The feature that most sets this site apart is a tryptophan in one of the target's loops, a broad aromatic surface with a glycine and an isoleucine just before it in the chain and an arginine close by. The target is a peptidoglycan-binding protein from Streptomyces, and proteins of this kind attach to the bacterial cell wall. The binder is a nanobody, numbered here sequentially along the chain shown. Structures and outcomes on this page are all computed, not measured, so experiments could disagree with them.

Target sequence: MLTVATLTLSTSPASASGTYSGRAYIYGAGNWVGDWDDEGILSTSTNASSNATCLWQKILWADLATETNGTPFDAADIDGHFGANTKAATKDWQARYHLEADGSVGKDTWAEAGTNLEDHYDPGDTAVDTYRGIWDNLALTRDSDGRYHFEDGDGNARIAGYDYLTCT

Starting nanobody: QVQLQESGGGLVQPGGSLRLSCAASGDVFSIGLMGWYRQSPGKQRELVATISSRGIITHVYSVKGRFTISRENAKNAWYLQMNSLKPEDTGVYYCHALSRKWGQSWGQGTQVTVSS

Predicted structure:
């Protein structure tokens, strides 16, 4: 009798550039350029219920991403659950930036979004304070541990963690 | 709702120029992204260029350096200046608006033909 033990299937090894840091939070240190080059995957099956997903939903809203039928991604969609509406808006966002429109936030998608980070209020230092959106800006900061803080859909301050959901 | 009207298409020789115009009416203050798409014969409609209400511009790679999108807020209008036109730029050009409130709106299309 043959018994096959199946272990967990997907661990991706680190690559030289854009390697996922392994941290439990969206993270950066020093100059914010490239902060989002090494962040983890968000999808319907990966980190799907998380504050990191909630931050991505804020980005979709700020950038006027649309669902399959052209309906705008709105405040009710910012719930931290990577569902069908978030997947569709992610595909729209990816297509706008000429990325593969697979509906998963991976290395290339995070890196592209990271090009919109800025220090809007005190240019030229290393303190990120803004995601520059097409429709509206988002207030973002890093704490002393390098963790990204943002405001959820209700305006509440959150840390963009991968492993928990407090966003409302 | 938002309504869009294009103008400025036509027949032009390779290397020539055209300027497309789009005028918006209706709930124009809800428009956050304005753009131009094109559809070549036998192909899907593709993005050409966008400009946001905040002035952020993008272009598809194949037209960068040749096409310039601009806007005129007082007229609720945006423009596509197309220079150094090539036969592969031939197609129907559609203006496009993305509204925070109403979603996507499209013009009826204007034909651009680049041929000797």
């Amino acid at each position: 009798m043959l018994t096959v033990a199946t272990l967990t299937l997907s661990t991706s090894p680190a690559s030289a550039s854009g390697t996922y840091s392994g941290r439990a939070y969206i993270y950066g240190a020093g100059n914010w350029v490239g902060d989002w080059d090494d962040e983890g995957i968000l999808s319907t099956s990966t980190n799907a219920s998380s504050n990191a997903t909630c931050l991505w939903q804020k980005i979709l809203w700020a950038d006027l991403a649309t669902e399959t039928n052209g309906t705008p991604f709105d405040a009710a969609d910012i719930d931290g659950h990577f569902g069908a509406n978030t997947k569709a808006a992610t595909k729209d966002w990816q297509a706008r930036y000429h990325l593969e429109a697979d509906g998963s936030v991976g290395k290339d998608t995070w890196a592209e979004a990271g090009t919109n980070l800025e220090d809007h209020y005190d240019p030229g230092d290393t303190a990120v304070d803004t995601y520059r959106g097409i429709w509206d800006n988002l207030a973002l900061t890093r704490d002393s541990d390098g963790r990204y803080h943002f405001e959820d859909g209700d305006g509440n301050a959150r840390i963009a963690g991968y492993d928990y959901l407090t966003c409302t | 709702q938002v309504q869009l009207q294009e103008s400025g298409g036509g027949l032009v020789q390779p290397g020539g120029s055209l300027r497309l115009s789009c005028a918006a009416s209706g709930d124009v203050f809800s428009i956050g992204l304005m753009g131009w798409y094109r559809q070549s014969p036998g192909k899907q409609r593709e993005l050409v260029a966008t400009i946001s209400s905040r002035g952020i511009i993008t272009h598809v790679y194949s037209v960068k350096g040749r096409f310039t999108i601009s806007r005129e807020n007082a007229k609720n209008a945006w423009y596509l200046q197309m220079n150094s036109l090539k036969p592969e730029d031939t197609g129907v050009y559609y203006c496009h608006a993305l509204s925070r409130k109403w979603g996507q709106s499209w013009g009826q299309g204007t034909q651009v033909t680049v041929s000797s």

That tryptophan is the target's Trp135. Around it lie Gly133 and Ile134 in the same loop, Trp61 and Arg96 on helices, Leu64 and Phe73 in other loops, and a strand edge that includes Thr66 and Gly70. The nanobody meets this surface with all three CDRs. In the starting model, Leu33 in CDR1 packs against the target's Ile134 and Arg96, Arg54 in CDR2 reaches the loop around Trp135, and Leu98 and Arg100 in CDR3 cover the region around Leu64. Each trial below changes the template, meaning the best design so far.

Trial 1 is R100L, in CDR3. In the template, the side chain of Arg100 hydrogen-bonds to the backbone of the target's Trp61 and Phe73 while lying against Trp61, Leu64 and Trp135. The mutation keeps a fairly long side chain but removes its charge and its hydrogen-bonding ability. Predicted binding is greatly reduced, and the template stays as it is. The model finds no reliable placement for the variant, so it offers no new contacts to read. A likely reason is that leucine cannot replace the polar half of arginine's job.

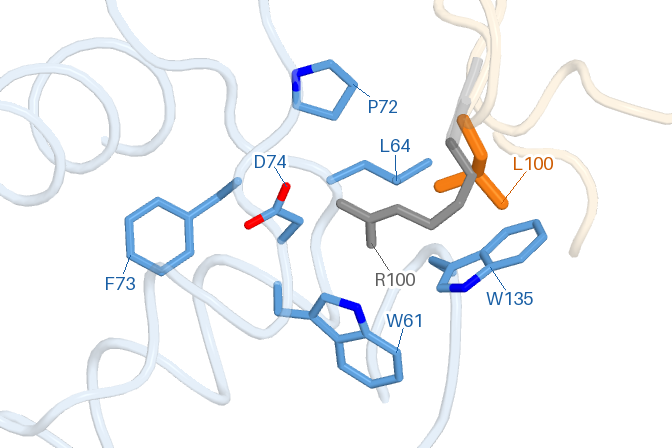
Close-up of R100L, with the old side chain in gray, the new one in orange and target residues including Trp61, Leu64, Phe73 and Trp135 in blue. Dashes in these pictures mark polar contacts in a single prediction; a bond that most other predictions lack is treated as absent in the text.

Trial 2 is R100M, at the same CDR3 position and on the same template. Arg100 again starts with its two hydrogen bonds to target backbone and its packing against Trp61, Leu64 and Trp135. Methionine is longer and more flexible than leucine, though equally uncharged. The result is another large predicted loss, and the template is kept. Once more the variant has no dependable modelled position on the target. Length and flexibility alone probably do not make up for the lost hydrogen bonds.

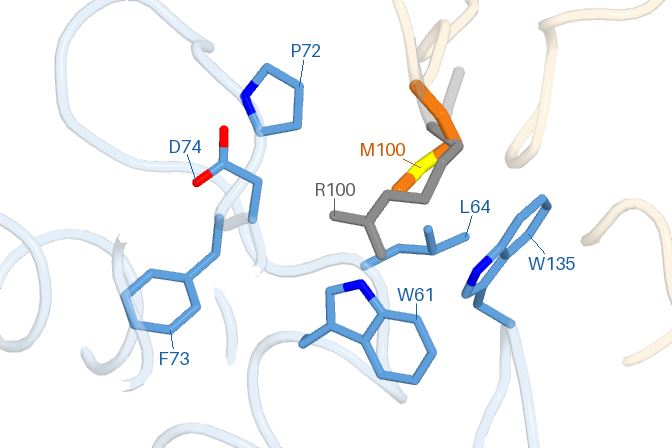
Close-up of R100M, drawn with the target's Trp61, Leu64, Phe73 and Trp135.

Trial 3 moves to CDR1 with F29S. Phe29 sits at the margin of the interface, where it makes only slight contact with the target's Trp135. The mutation swaps a large aromatic side chain for a small polar one. Predicted binding is improved, and F29S becomes part of the template. Ser29 touches Trp135 as lightly as Phe29 did, so the contacts do not explain the gain. They do suggest that little packing is given up when the phenylalanine goes.

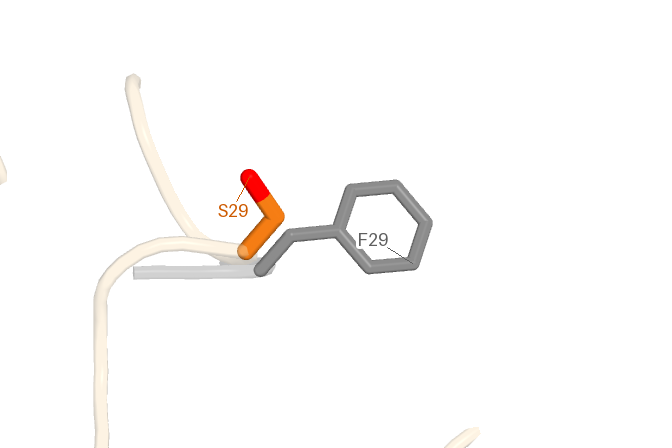
Close-up of F29S in CDR1, where no target residue is close enough to be drawn.

Trial 4 is G32D, also in CDR1. Gly32 has no side chain and only brushes the target's Leu64, Ile134 and Trp135. Aspartate adds both bulk and a negative charge here. Predicted binding is weaker, and the template does not change. In the model, Asp32 packs against Leu64 and Trp135 and hydrogen-bonds to Trp135, while the binder's Leu98 picks up contact with the target's Pro72. The variant therefore gains contacts and still loses out. One plausible cost is placing a charged group against the nonpolar side chain of Leu64.

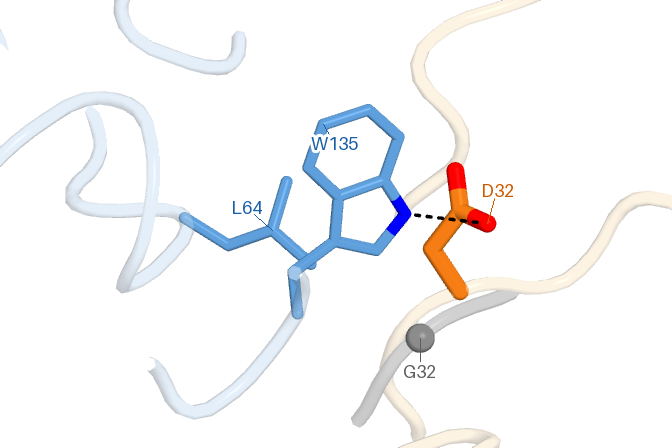
Close-up of G32D, drawn with the target's Leu64 and Trp135.

Trial 5 returns to CDR3 with R100W. Arg100 in the current template still hydrogen-bonds to the backbone of Trp61 and Phe73 and packs on Trp61, Leu64 and Trp135. Tryptophan offers a large aromatic surface to a site already rich in aromatic residues. It is expected to reduce affinity by a wide margin, so Arg100 stays. Trp100 keeps its packing on the target's Trp135, but the hydrogen bonds to Trp61 and Phe73 are gone, as is the packing on Trp61 and Leu64. Aromatic contact with one residue seems a poor exchange for arginine's mix of polar and packing contacts.

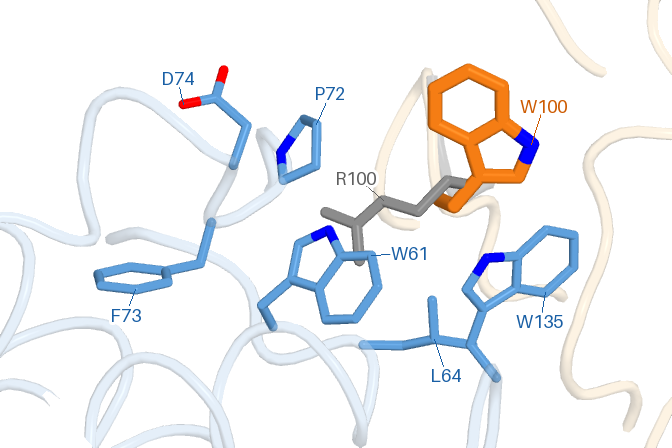
Close-up of R100W, drawn with the target's Trp61, Leu64, Phe73 and Trp135.

Trial 6 repeats R100L, this time on the template that carries Ser29. The arginine being replaced has the same partners as before: the backbone of Trp61 and Phe73 through hydrogen bonds, and Trp61, Leu64 and Trp135 through packing. The predicted loss is again large, and the template holds. As in the first test of leucine, the model cannot settle the variant on the target with any confidence. The change at position 29 does not remove the apparent need for a polar, hydrogen-bonding side chain at position 100.

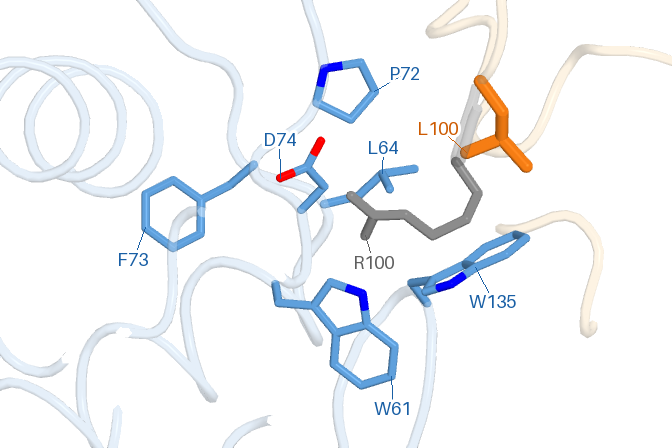
Close-up of R100L on the template with Ser29, drawn with the target's Trp61, Leu64, Phe73 and Trp135.

Trial 7 is G32L, at the CDR1 glycine that lightly touches the target's Leu64, Ile134 and Trp135. Leucine brings bulk without charge and could in principle suit the nonpolar neighbors. Predicted binding is much weaker, and Gly32 remains in the template. Leu32 does pack on Leu64, and the binder's Leu33 and Leu98 gain contact with the target's Leu64 and Pro72. However, the whole binder shifts: Arg54 loses its hydrogen bonds to the Gly133 backbone and to Asn137, and Arg100 loses the one to the Trp61 backbone. The added bulk probably forces this shift.

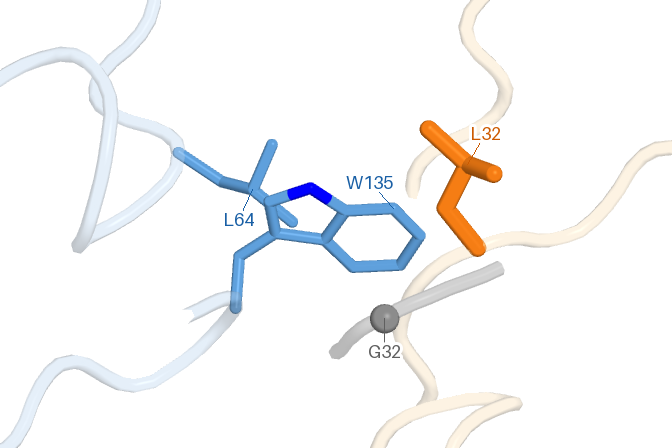
Close-up of G32L, drawn with the target's Leu64 and Trp135.

Trial 8 takes up CDR2 with R54L. The side chain of Arg54 hydrogen-bonds to the backbone of the target's Gly133 and to Asn137. Leucine is shorter and cannot hydrogen-bond through its side chain. The mutation is expected to reduce affinity strongly, and the template keeps Arg54. Leu54 has only glancing contact with Gly133, Ile134, Trp135 and Asp136, and both hydrogen bonds disappear. Their loss is the likeliest reason for the result.

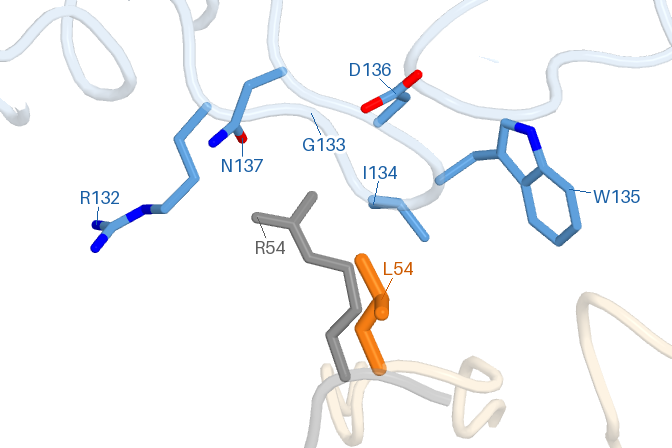
Close-up of R54L, drawn with target residues including Gly133, Trp135 and Asn137.

Trial 9 is L98D, in CDR3. Leu98 packs against the target's Leu64, one nonpolar side chain on another. Aspartate is smaller and negatively charged, and the target's positively charged Arg96 lies within reach. A large predicted loss follows, and Leu98 stays. The modelled Asp98 does form a salt bridge with Arg96 and still packs on Leu64, so the listed contacts alone would not foretell the result. The likely penalty is a charged group held against a nonpolar leucine.

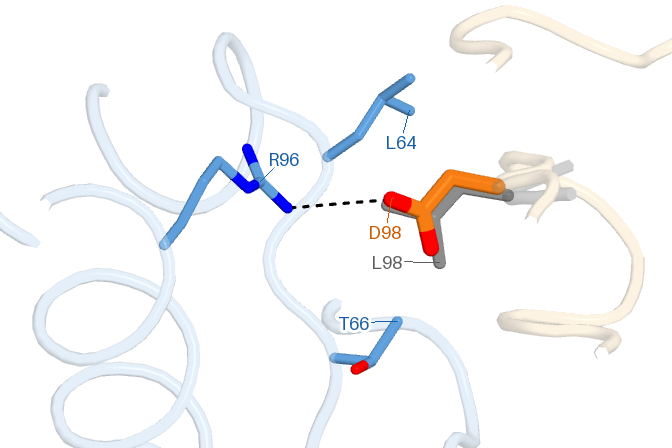
Close-up of L98D, drawn with the target's Leu64, Thr66 and Arg96.

Trial 10 is L98E, which replaces the same leucine and its packing on the target's Leu64. Glutamate has the same charge as aspartate on a longer side chain. Predicted binding drops sharply again, and the template is unchanged. This time no trustworthy arrangement emerges from the model, so it cannot be said whether Glu98 would reach Arg96. The extra length does not rescue an acidic residue here, which fits the idea that charge is unwelcome beside Leu64.

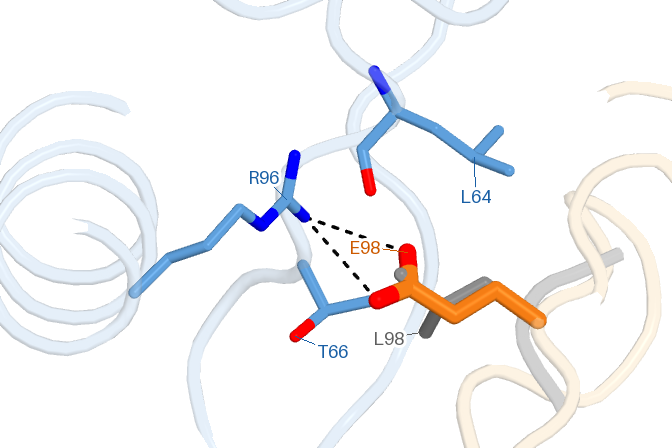
Close-up of L98E, drawn with the target's Leu64, Thr66 and Arg96.

Trial 11 is S52D, in CDR2. Ser52 sits near the target's Ile134 but has little contact with it. The mutation replaces a small neutral side chain with a somewhat larger, negatively charged one. Predicted binding is stronger, and Asp52 joins Ser29 in the template. Its own contact is as slight as before, again only with Ile134. Nothing in the direct contacts accounts for the gain, so its cause remains open.

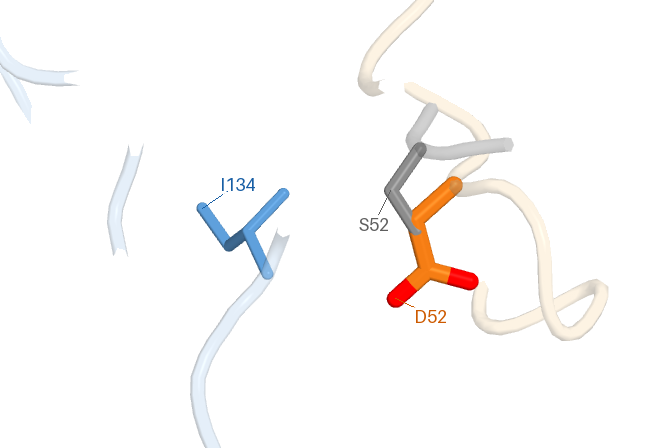
Close-up of S52D in CDR2, drawn with the target's Ile134.

Trial 12 is G103W, in CDR3. Gly103 runs close to the target's Thr66, Gly70, Thr71 and Pro72 without firm contact. Tryptophan puts the largest natural side chain where there was none. Predicted binding is far weaker, and the template retains Gly103. The model gives no clear position for the variant on the target. Lack of room is the simplest inference, since even the glycine lies near four target residues.

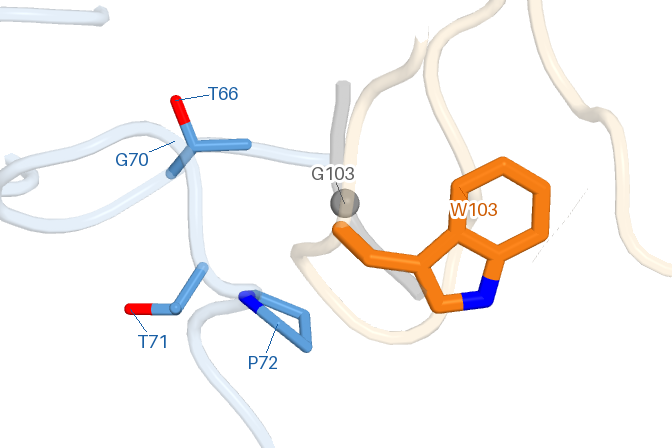
Close-up of G103W laid onto the earlier design's pose, drawn with the target's Thr66, Gly70, Thr71 and Pro72.

Trial 13 is L98S. In the template, Leu98 still packs on the target's Leu64. Serine is small and polar but uncharged, so this mutation removes the nonpolar bulk without adding a charge. The predicted loss is large, and Leu98 is kept. The variant's placement on the target is too uncertain to describe. Serine is probably too small and too polar to replace leucine's packing on Leu64.

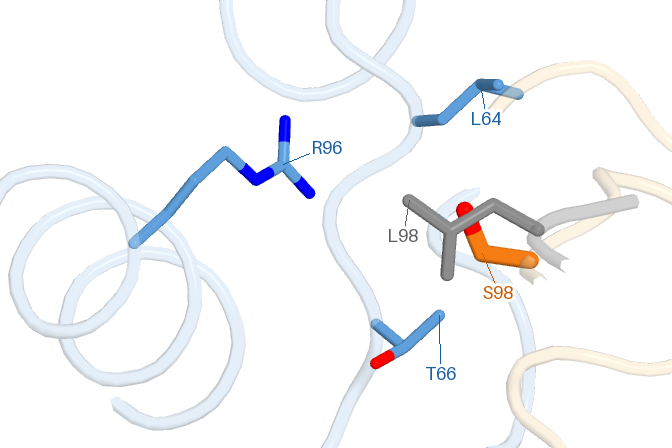
Close-up of L98S, drawn with the target's Leu64, Thr66 and Arg96.

Trial 14 is D52P, which tests the new CDR2 aspartate and its faint contact with the target's Ile134. Proline removes the charge and stiffens the backbone. Predicted binding is essentially unchanged, so the template keeps Asp52. Pro52 has no lasting contact with the target. Nearby, Arg54 gives up its hydrogen bond to the Gly133 backbone for one to the Trp135 backbone and moves away from the target's Arg132, while the binder's Tyr61 comes to pack on the target's His98. These exchanges may roughly cancel out, and a negative charge at position 52 does not look essential.

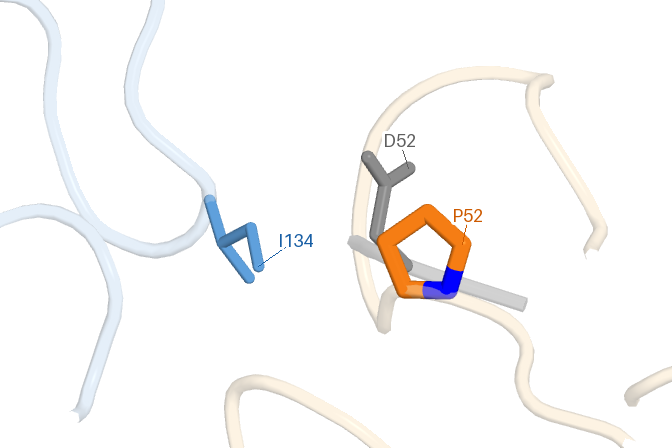
Close-up of D52P, drawn with the target's Ile134.

Trial 15 is L98G, which removes the side chain that packs on the target's Leu64. Glycine adds no charge and no polar side chain, so this is the plainest test of what leucine's bulk contributes. Predicted binding is much reduced, and the template stands. The model again fails to place the variant convincingly. The missing nonpolar side chain is the likely cause, although glycine may also loosen the CDR3 loop.

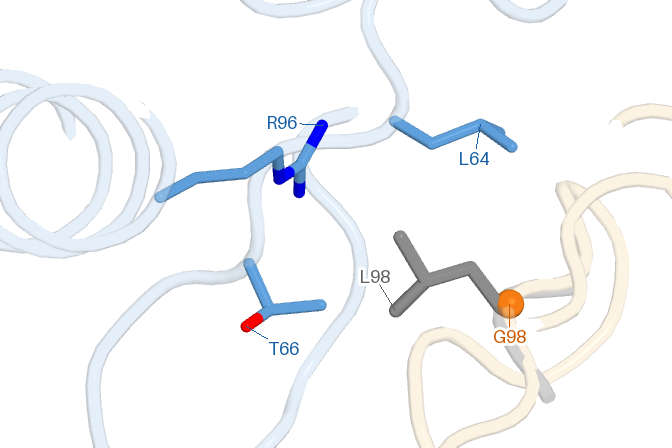
Close-up of L98G, drawn with the target's Leu64, Thr66 and Arg96.

Trial 16 is Q104Y, further along CDR3. Gln104 hydrogen-bonds to the target's Thr66, packs on Thr66 and Gly70, and pairs with Gly70 backbone to backbone. Tyrosine is larger and aromatic but can still hydrogen-bond. The mutation brings a predicted loss, plain but not large, and Gln104 remains. Tyr104 packs on Thr66 and hydrogen-bonds to the target's Asp92, but the links to Gly70 and the hydrogen bond to Thr66 are lost. In CDR2, Ser53 and Arg54 gain hydrogen bonds to the backbone of Ile134 and Arg132, and Arg54 also packs on Gly133. The new contacts apparently do not repay the loss along the strand edge, perhaps because tyrosine is too bulky to sit there as glutamine does.

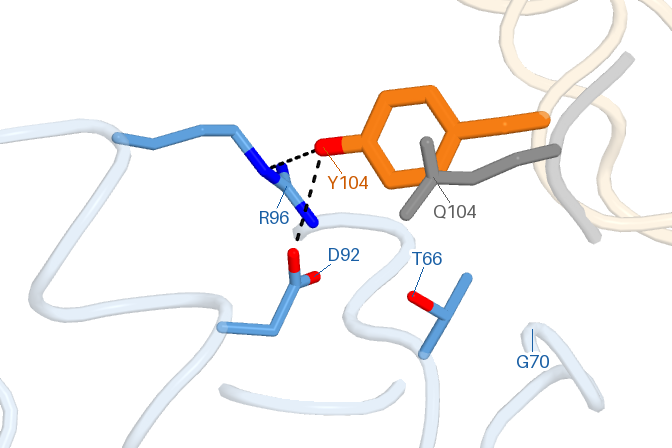
Close-up of Q104Y, drawn with the target's Thr66, Gly70, Asp92 and Arg96.

Trial 17 repeats G32D on the template that now carries both Ser29 and Asp52. Gly32 still only skims the target's Leu64, Ile134 and Trp135. Predicted binding is greatly reduced, a heavier loss than the same mutation shows on the earlier template, and Gly32 stays. No credible position on the target comes out of the model, so the contacts cannot explain the difference. Added bulk and charge at this tight spot remain the likely problem.

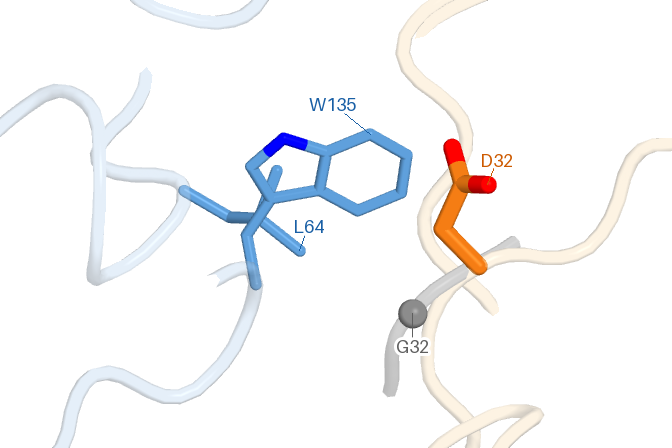
Close-up of G32D on the template with Ser29 and Asp52, drawn with the target's Leu64 and Trp135.

Trial 18 is R54Q, in CDR2. In the current template, Arg54 hydrogen-bonds to the backbone of the target's Gly133 but also sits near Arg132, which carries the same positive charge. Glutamine is shorter and neutral, yet its side chain can still hydrogen-bond. Predicted binding is about level with the template, which therefore keeps Arg54. Gln54 retains the hydrogen bond to the Gly133 backbone and no longer sets one positive charge beside another. Keeping that bond probably explains why so little changes.

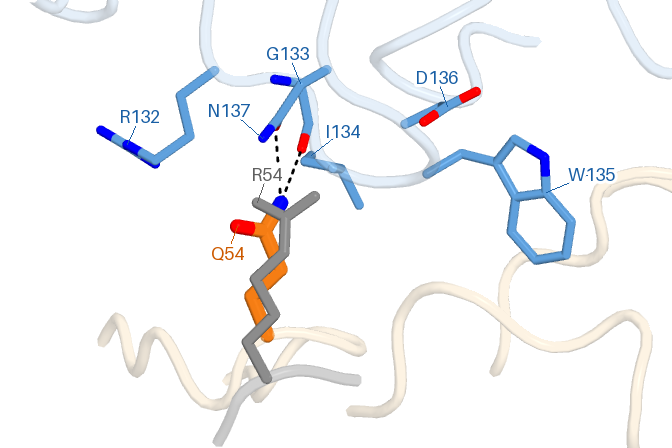
Close-up of R54Q, drawn with target residues including Arg132, Gly133 and Trp135.

The overall best is the template as it now stands, the starting nanobody with F29S and S52D. Its predicted binding is much stronger than that of the starting design, and the model places it on the target with confidence.

Final nanobody: QVQLQESGGGLVQPGGSLRLSCAASGDVSSIGLMGWYRQSPGKQRELVATIDSRGIITHVYSVKGRFTISRENAKNAWYLQMNSLKPEDTGVYYCHALSRKWGQSWGQGTQVTVSS

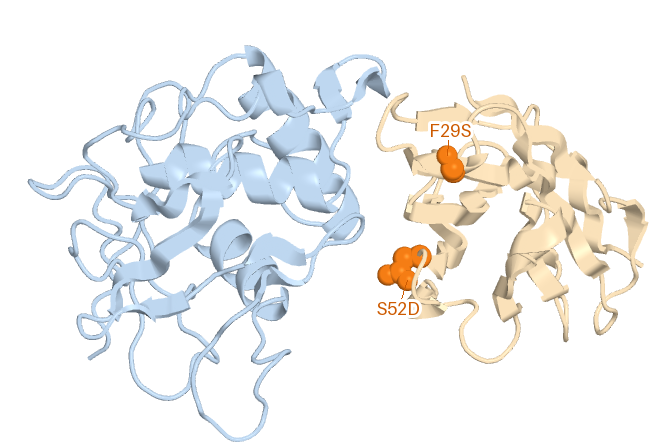
The whole final complex, with the target in pale blue, the nanobody in pale orange and the side chains that differ from the start, Ser29 and Asp52, as orange spheres.

Taken together, the predictions favor a binder that keeps a few demanding CDR3 positions intact and makes its changes at the margins. Position 100 wants arginine, whose side chain hydrogen-bonds to the backbone of the target's Trp61 and Phe73 while packing beside Trp61, Leu64 and Trp135; leucine, methionine and tryptophan all fall far short. Position 98 wants a nonpolar side chain with leucine's bulk against the target's Leu64, and acidic, small polar or absent side chains are best avoided, even when a salt bridge to Arg96 is on offer. Position 104 favors glutamine, which holds Thr66 and Gly70, over tyrosine, the only alternative tested. Glycine is the safer choice at 32 and 103, where every larger residue tried weakens predicted binding.

Position 54 needs a side chain that can hydrogen-bond to the target's backbone near Gly133. Arginine and glutamine appear to serve equally well, while leucine does not. Leu33 packs on the target's Ile134 in the final model, but no trial tests it. At the margins, serine is favored over phenylalanine at 29, and aspartate over serine at 52, where proline does about as well as aspartate. Direct contacts explain neither gain, so these two preferences are better treated as observations than as rules.